The target is a VRR-NUC domain-containing protein. Its binding site spans several beta strands, a neighbouring helix and the loops around them, and the binder is a three-helix miniprotein of 64 residues. All structures and effects on binding described here come from computation, not experiment.

Target sequence: MSQTRNTPAKGPSAATSRILGQSAAHLPAMTERNLQSAVIKLAKFHGYEVTYHTHDSRRSQPGFPDLVLASTRRGRLLFRELKTDKGRMTADQRQVLDVLAAVGADAGVWRPADLVSGRIQAELSGDF

Starting binder: NERRENIGYILRAARISRRIRRSRRRPSRRERREFRKYLKIALRYLKEVGLKQFMKDALEVLAQ

In silico complex, binder last:
Amino acid sequence: MSQTRNTPAKGPSAATSRILGQSAAHLPAMTERNLQSAVIKLAKFHGYEVTYHTHDSRRSQPGFPDLVLASTRRGRLLFRELKTDKGRMTADQRQVLDVLAAVGADAGVWRPADLVSGRIQAELSGDF
Amino acid sequence: NERRENIGYILRAARISRRIRRSRRRPSRRERREFRKYLKIALRYLKEVGLKQFMKDALEVLAQ
Repeated sequence: MSQTRNTPAKGPSAATSRILGQSAAHLPAMTERNLQSAVIKLAKFHGYEVTYHTHDSRRSQPGFPDLVLASTRRGRLLFRELKTDKGRMTADQRQVLDVLAAVGADAGVWRPADLVSGRIQAELSGDF
Repeated sequence: NERRENIGYILRAARISRRIRRSRRRPSRRERREFRKYLKIALRYLKEVGLKQFMKDALEVLAQ
């Protein structure tokens, strides 16, 4: 007789999983590119009609956030650096985010763990 | 100058967004209209000059 055990800690919300078409088991291992794609899809679902991102690292200044998201309906403008769970912030990346924050911009870092925990969805929806 | 003005529009949009976020309310029609106006100008500039140049300009403005 198999025993019922507690499920593992919760992954992303059911809505997030349906939007992304992915099982929770695959999200923590995402590359930066895979995270970018998932986040853009999720942002569009949440009404962010502006999703600007770099496709070419040669055009990026060192330290510039990978993603600019905006929703006119929500009045939201986000600058986000995307990293793998193991990725380190460079000094340039930190400086750019700190300068943006100092002038009042909503600047931050997102990692696959933030997608799994539901933090990214909460930030996009404004639920905290 | 022209670069400084264009960067100023993204900063204005960001400030409106921060105020709305801090208030934890839905933005008013006026706030949405102002936000949309400034964001449109800033994003047109971003598209025209590309991300790398946009951020160089932004950092120069912020350092002033």

At the outset, binder helix 1 lies against target Leu77 and the loop from Gly104 to Asp106. Helix 2 runs from target Thr72 to Tyr52, and helix 3 passes from target Phe64 to Val103. Each mutant is made from, and compared with, the incumbent, meaning the best design so far.

F35W, in helix 2, is predicted to weaken binding greatly. The binder's Phe35 nestles against target Thr72, Gly75, Arg76 and Leu77, whereas the tryptophan mutant cannot be placed reliably on the target. The larger double ring probably does not fit this space, and Phe35 is kept.

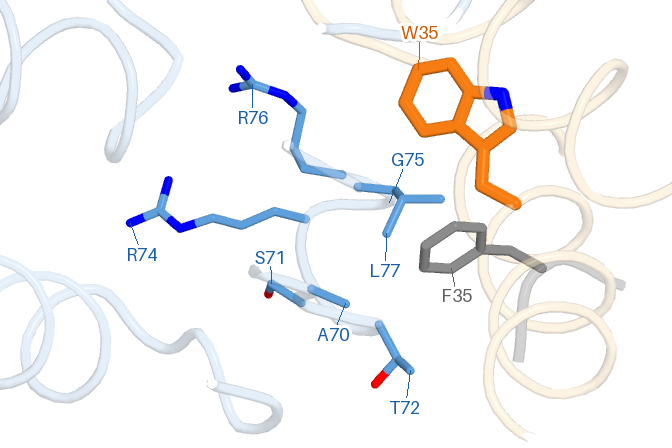
F35W near target Thr72, Gly75, Arg76 and Leu77, with the old side chain in gray, the new one in orange and target residues in blue. Each close-up shows one of several predicted models, with close polar atoms joined by dashes; the text follows the consensus of the predictions, so the two can differ.

R36Q, one position along, is expected to make little difference. Arginine and glutamine both rest on target Thr72, which suggests that this contact does not need a positive charge. Elsewhere, binder Arg15 gains a hydrogen bond to the backbone of target Val103, while binder Arg21 stops packing against target Asp106. The incumbent stands.

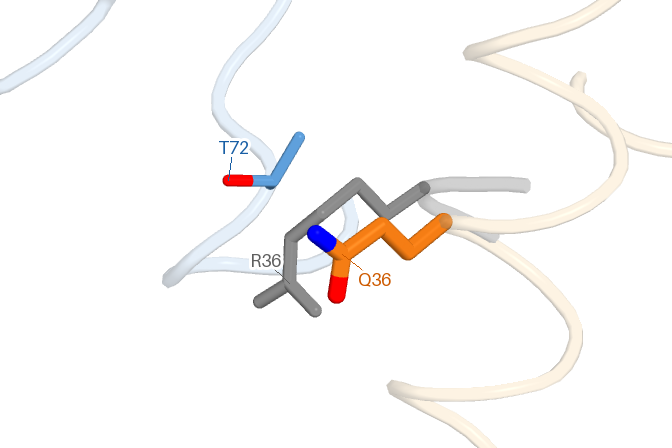
R36Q beside target Thr72.

L51P, at the start of helix 3, is predicted to strengthen binding greatly. Leucine touches target Tyr52, Thr54 and Phe64, and proline keeps Phe64. Binder Leu39, Leu46 and Met55 now reach target Leu77, Phe64 and Val96, respectively, although binder Arg18, Arg21 and Lys52 lose some packing. A compact residue may let the helices settle closer onto the hydrophobic surface, and proline is usually tolerated in the first turn of a helix. This mutant becomes the incumbent.

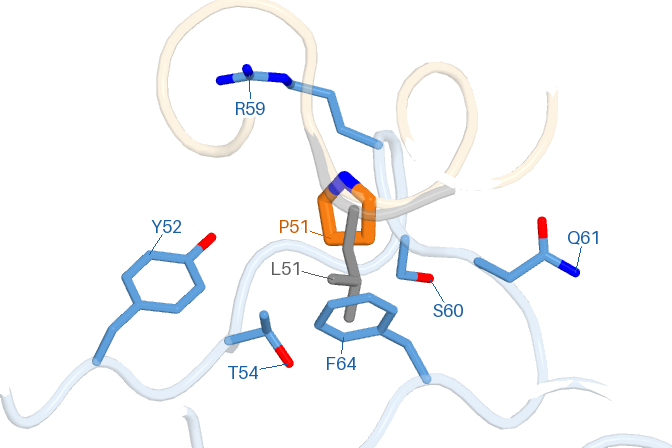
L51P near target Tyr52, Thr54 and Phe64, with the old binder laid onto the new pose.

Together, R26L, K47D and L59Y are predicted to leave binding about the same. In the binder's loop, Leu26 picks up target Arg74. In helix 2, Asp47 gives up the lysine's contact with target Tyr52, and in helix 3, tyrosine meets target Val99 just as leucine does. Gains and losses may cancel, or each may be small. None of these edits is retained.

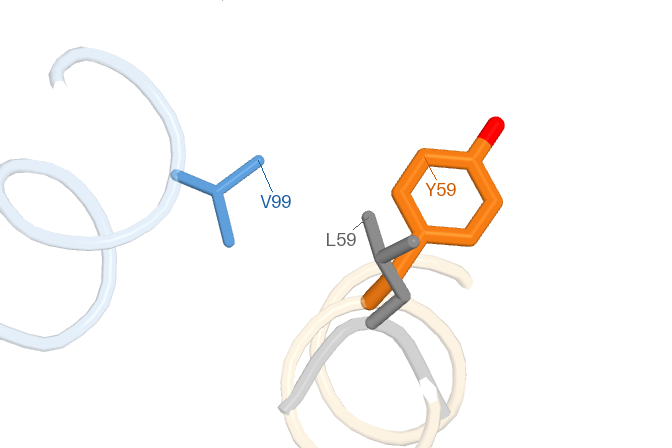
L59Y beside target Val99.

M55R, in helix 3, is expected neither to help nor to hurt. Methionine lies among target Gln61, Phe64, Val96, Val99 and Leu100, and of these arginine keeps only Phe64. Binder Phe54 also gains a contact with that ring as binder Leu46 loses one. The contacts do not explain why shedding so much packing costs so little. Met55 stays.

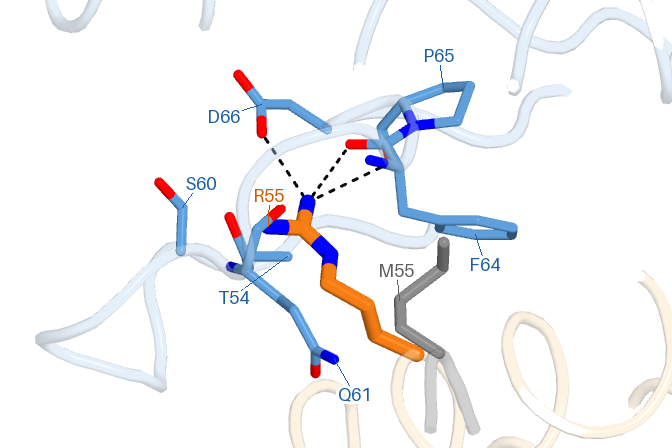
M55R near target Gln61, Phe64 and Asp66, with the old binder laid onto the new pose.

With P27A, predicted binding is essentially unchanged. The proline, in the loop after helix 1, leans on target Arg74, while alanine only grazes Arg73 and Arg74. Neither this peripheral contact nor the rigidity of proline seems to matter much, and the edit is not carried forward.

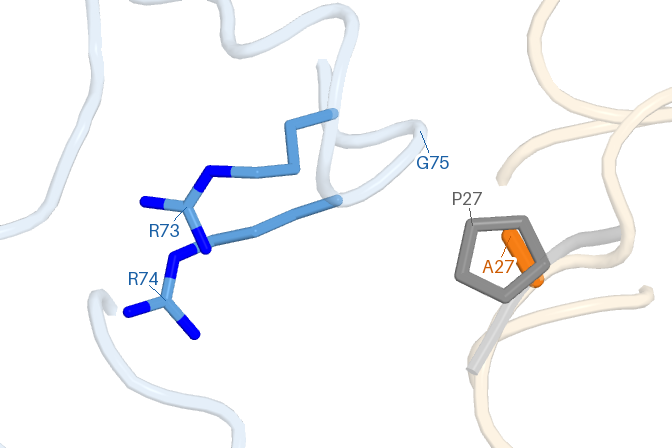
P27A beside target Arg73, Arg74 and Gly75.

A58L, in helix 3, is predicted to strengthen binding. Alanine scarcely reaches target Val99 and Val103, but leucine packs against both. The longer hydrophobic side chain plausibly fills a gap against the target helix, outweighing the contacts lost between binder Met55 and target Leu100 and between binder Leu62 and target Ala102. The incumbent now carries L51P and A58L.

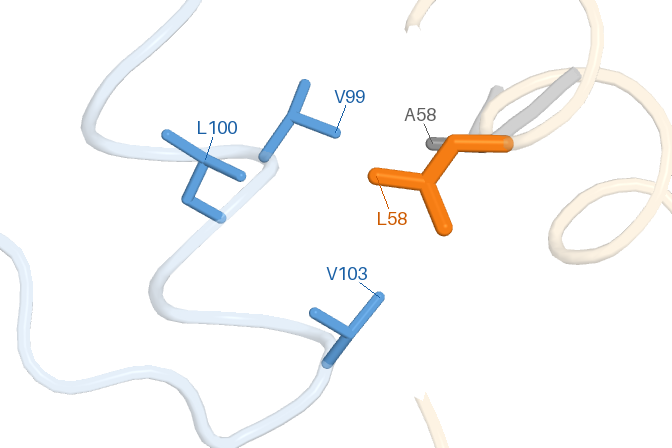
A58L facing target Val99, Leu100 and Val103.

S17K, in helix 1, is expected to hurt. The small serine forms a hydrogen bond to the backbone of target Gly75. Lysine loses that bond, touches target Phe128 and brings its positive charge close to target Arg76, and the binder shifts on the target. Extra bulk and charge repulsion are both likely causes. Ser17 is kept.

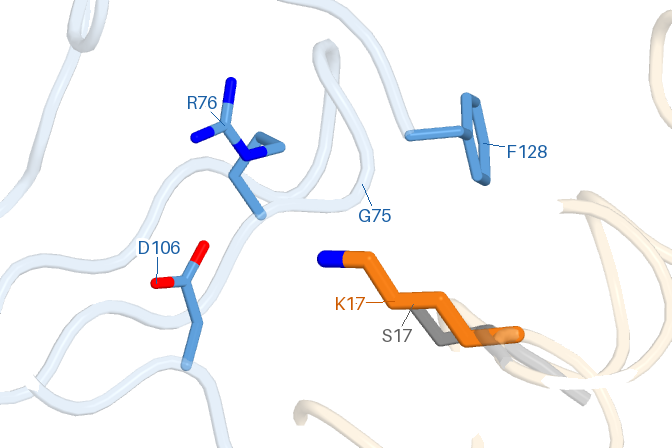
S17K near target Gly75, Arg76 and Phe128, with the old binder laid onto the new pose.

F35Q is predicted to weaken binding. Glutamine keeps target Gly75 but loses the ring's contacts with Thr72, Arg76 and Leu77, and the hydrogen bond from binder Ser17 to target Gly75 also disappears. Taken with F35W, this suggests that the position needs a nonpolar side chain of a particular size: glutamine covers too little, and tryptophan takes too much room. Phe35 remains.

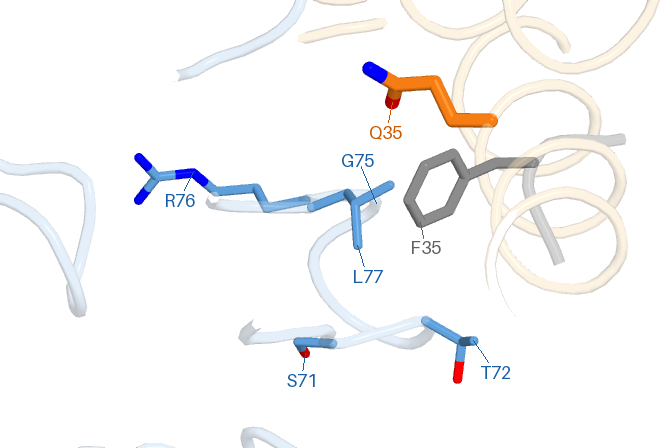
F35Q among target Thr72, Gly75, Arg76 and Leu77.

The combination of R36Y, L39Q and L58F is expected to hurt severely. In the incumbent, Arg36 meets target Thr72, Leu39 meets target Ala70 and Leu77, and Leu58 meets target Val99 and Val103. The mutant yields no dependable arrangement of the complex. A polar group at position 39 or crowding by either new ring could be responsible, but the effects cannot be separated. All three edits are dropped.

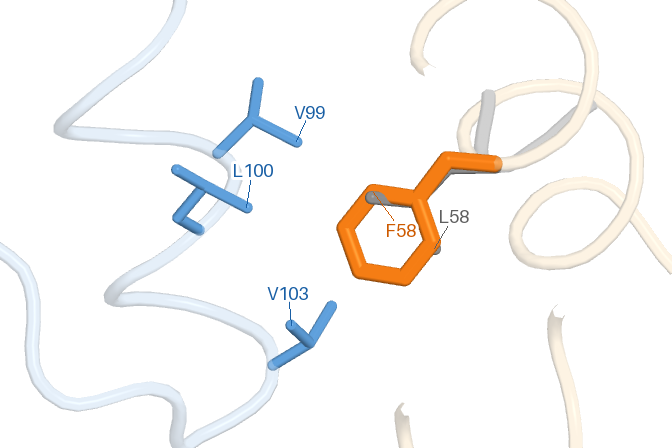
L58F facing target Val99, Leu100 and Val103.

R24I, in the binder's loop, is predicted to have no appreciable effect on binding. Arginine lies against Phe128, the target's terminal residue, whereas isoleucine finds no lasting partner. This contact at the rim appears dispensable, and the incumbent is unchanged.

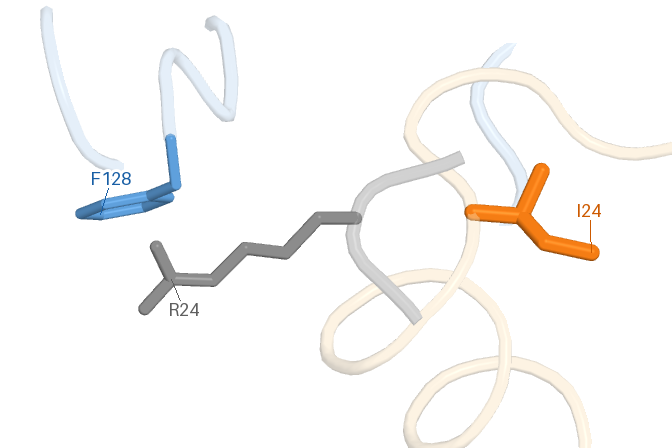
R24I near target Phe128.

M55I is expected to be roughly neutral. Isoleucine preserves the methionine's contacts with target Gln61, Phe64 and Val96 and loses Val99. One hydrophobic side chain apparently substitutes adequately for another at this point on helix 3, but the exchange brings no advantage and is not kept.

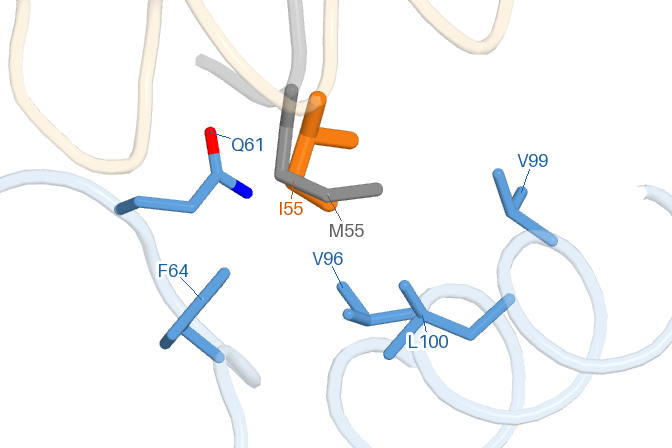
M55I among target Gln61, Phe64, Val96 and Val99.

A mutant carrying L46V, K52E and L58D is predicted to weaken binding sharply. In helix 2, the shorter Val46 holds target Tyr52 but loses Phe64. In helix 3, Glu52 packs against target Arg59 in place of a hydrogen bond between their backbones, and Asp58 loses target Val99 and Val103. New polar contacts, including a salt bridge from binder Lys56 to target Asp92, do not compensate. A charge facing the valines is a plausible culprit, though no edit is isolated here. The incumbent stands.

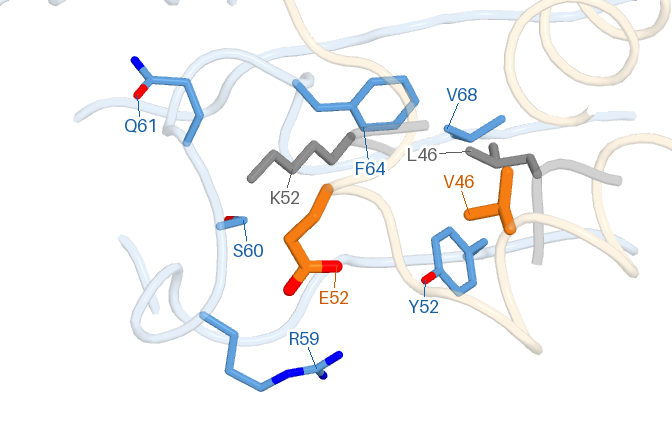
L46V and K52E near target Tyr52, Arg59 and Phe64.

A mutant carrying I10F, P51A and M55R is predicted to strengthen binding. In helix 1, Phe10 keeps the isoleucine's contact with target Phe79 and extends to Leu100. Ala51, still compact, stays on target Phe64 but lets go of Arg59. Arg55 retains target Val96 and trades the methionine's other packing for a salt bridge with target Asp92 and a hydrogen bond to Gln95. Since M55R alone is neutral in an earlier incumbent and forms neither bond there, its role seems to depend on its surroundings. The gain belongs to the set, and all three edits enter the incumbent.

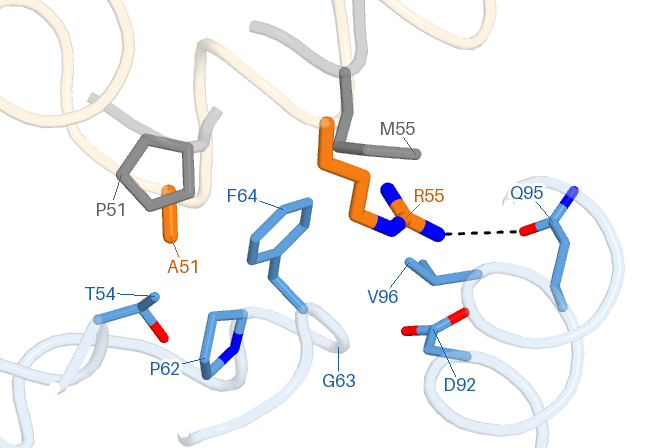
M55R and P51A near target Phe64, Asp92, Gln95 and Val96.

L46H, in helix 2, is expected to hurt greatly. Like leucine, histidine touches target Tyr52 and Phe64, and it adds packing on Thr54 and a hydrogen bond to Tyr52. However, binder Leu39, Leu43 and Ala51 lose target Ala70, Val50 and Phe64, respectively. The polar ring may be costly to bury and may unseat its neighbours, so richer contacts at one residue need not improve the whole interface. Leu46 is kept.

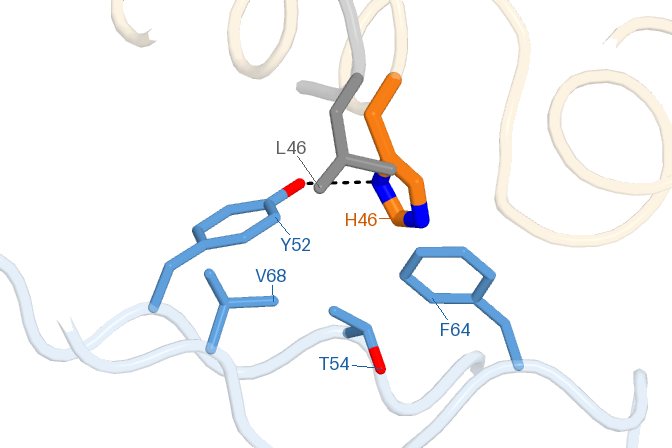
L46H among target Tyr52, Thr54, Phe64 and Val68.

L58P is predicted to weaken binding by a wide margin. Leucine rests on target Val99, whereas proline merely brushes Gln61. The salt bridge from binder Arg55 to target Asp92 is lost, as is some packing by binder Leu39 and Leu46. Unlike position 51, position 58 lies in the middle of helix 3, where proline cannot supply the backbone hydrogen bond and probably distorts the helix. Leu58 stays.

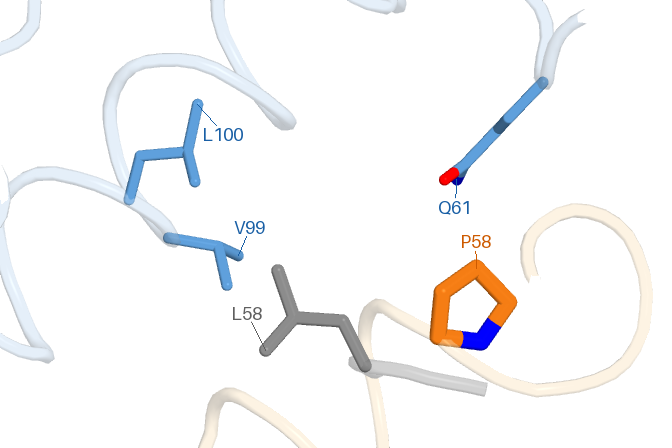
L58P near target Gln61, Val99 and Leu100.

Made together, R21H, R26F and L39E are expected to hurt badly. In helix 1, position 21 exchanges a hydrogen bond to the backbone of target Gly104 for one to target Glu123, and in the loop, Phe26 finds target Phe128. Binder Glu39 leaves target Ala70 and Leu77 and only skims Arg74 and Arg76. The binder shifts, and its Arg55 loses the salt bridge. A charge on the hydrophobic face of helix 2 may drive this movement, although the other edits could contribute. None is retained.

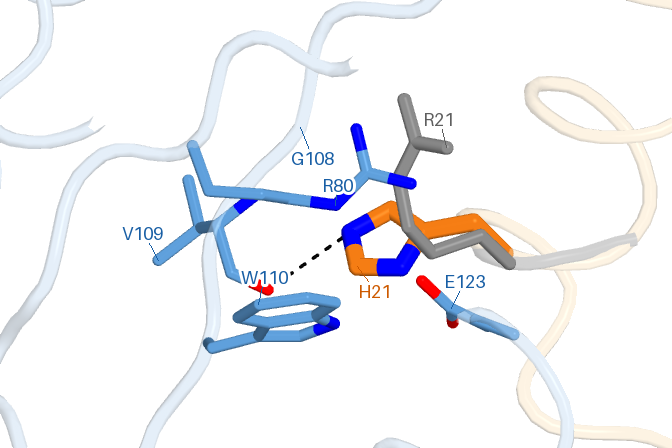
R21H near target Arg80, Trp110 and Glu123, with the old binder laid onto the new pose.

The best design overall is therefore the incumbent that differs from the start by I10F, L51A, M55R and A58L. Together these edits are predicted to strengthen binding greatly, and the interface is modelled with confidence.

Final binder: NERRENIGYFLRAARISRRIRRSRRRPSRRERREFRKYLKIALRYLKEVGAKQFRKDLLEVLAQ

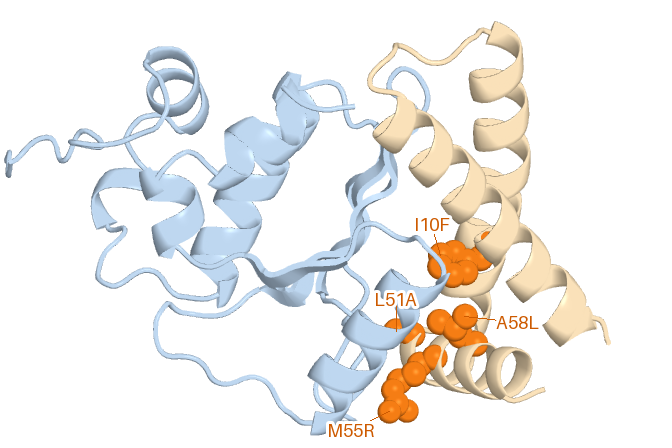
The final complex, with the target in pale blue, the binder in pale orange and the side chains that differ from the start as orange spheres.

Against this target, the predictions favor a closely fitted hydrophobic face with a few well-placed polar groups. On binder helix 2, that means phenylalanine at 35 against target Leu77 and the preceding loop, and leucine at 46 against target Tyr52 and Phe64. Leucine at 39 probably matters too, although it is changed only alongside other edits. On helix 3, they favor a compact proline or alanine at 51 and leucine at 58 against target Val99. Position 55 is more tolerant, with arginine reaching target Asp92 in the design that also has Phe10, Ala51 and Leu58. On helix 1, they favor a small hydrogen-bonding serine at 17 and accommodate an aromatic ring at 10.

The edits at binder loop positions 24 and 27, and glutamine at 36, offer little predicted gain or loss. The changes to avoid are a larger ring or a polar side chain at 35, a long positive side chain at 17, histidine at 46, proline in the middle of helix 3 and, on the evidence of combined edits, polar or acidic residues at 39 and 58.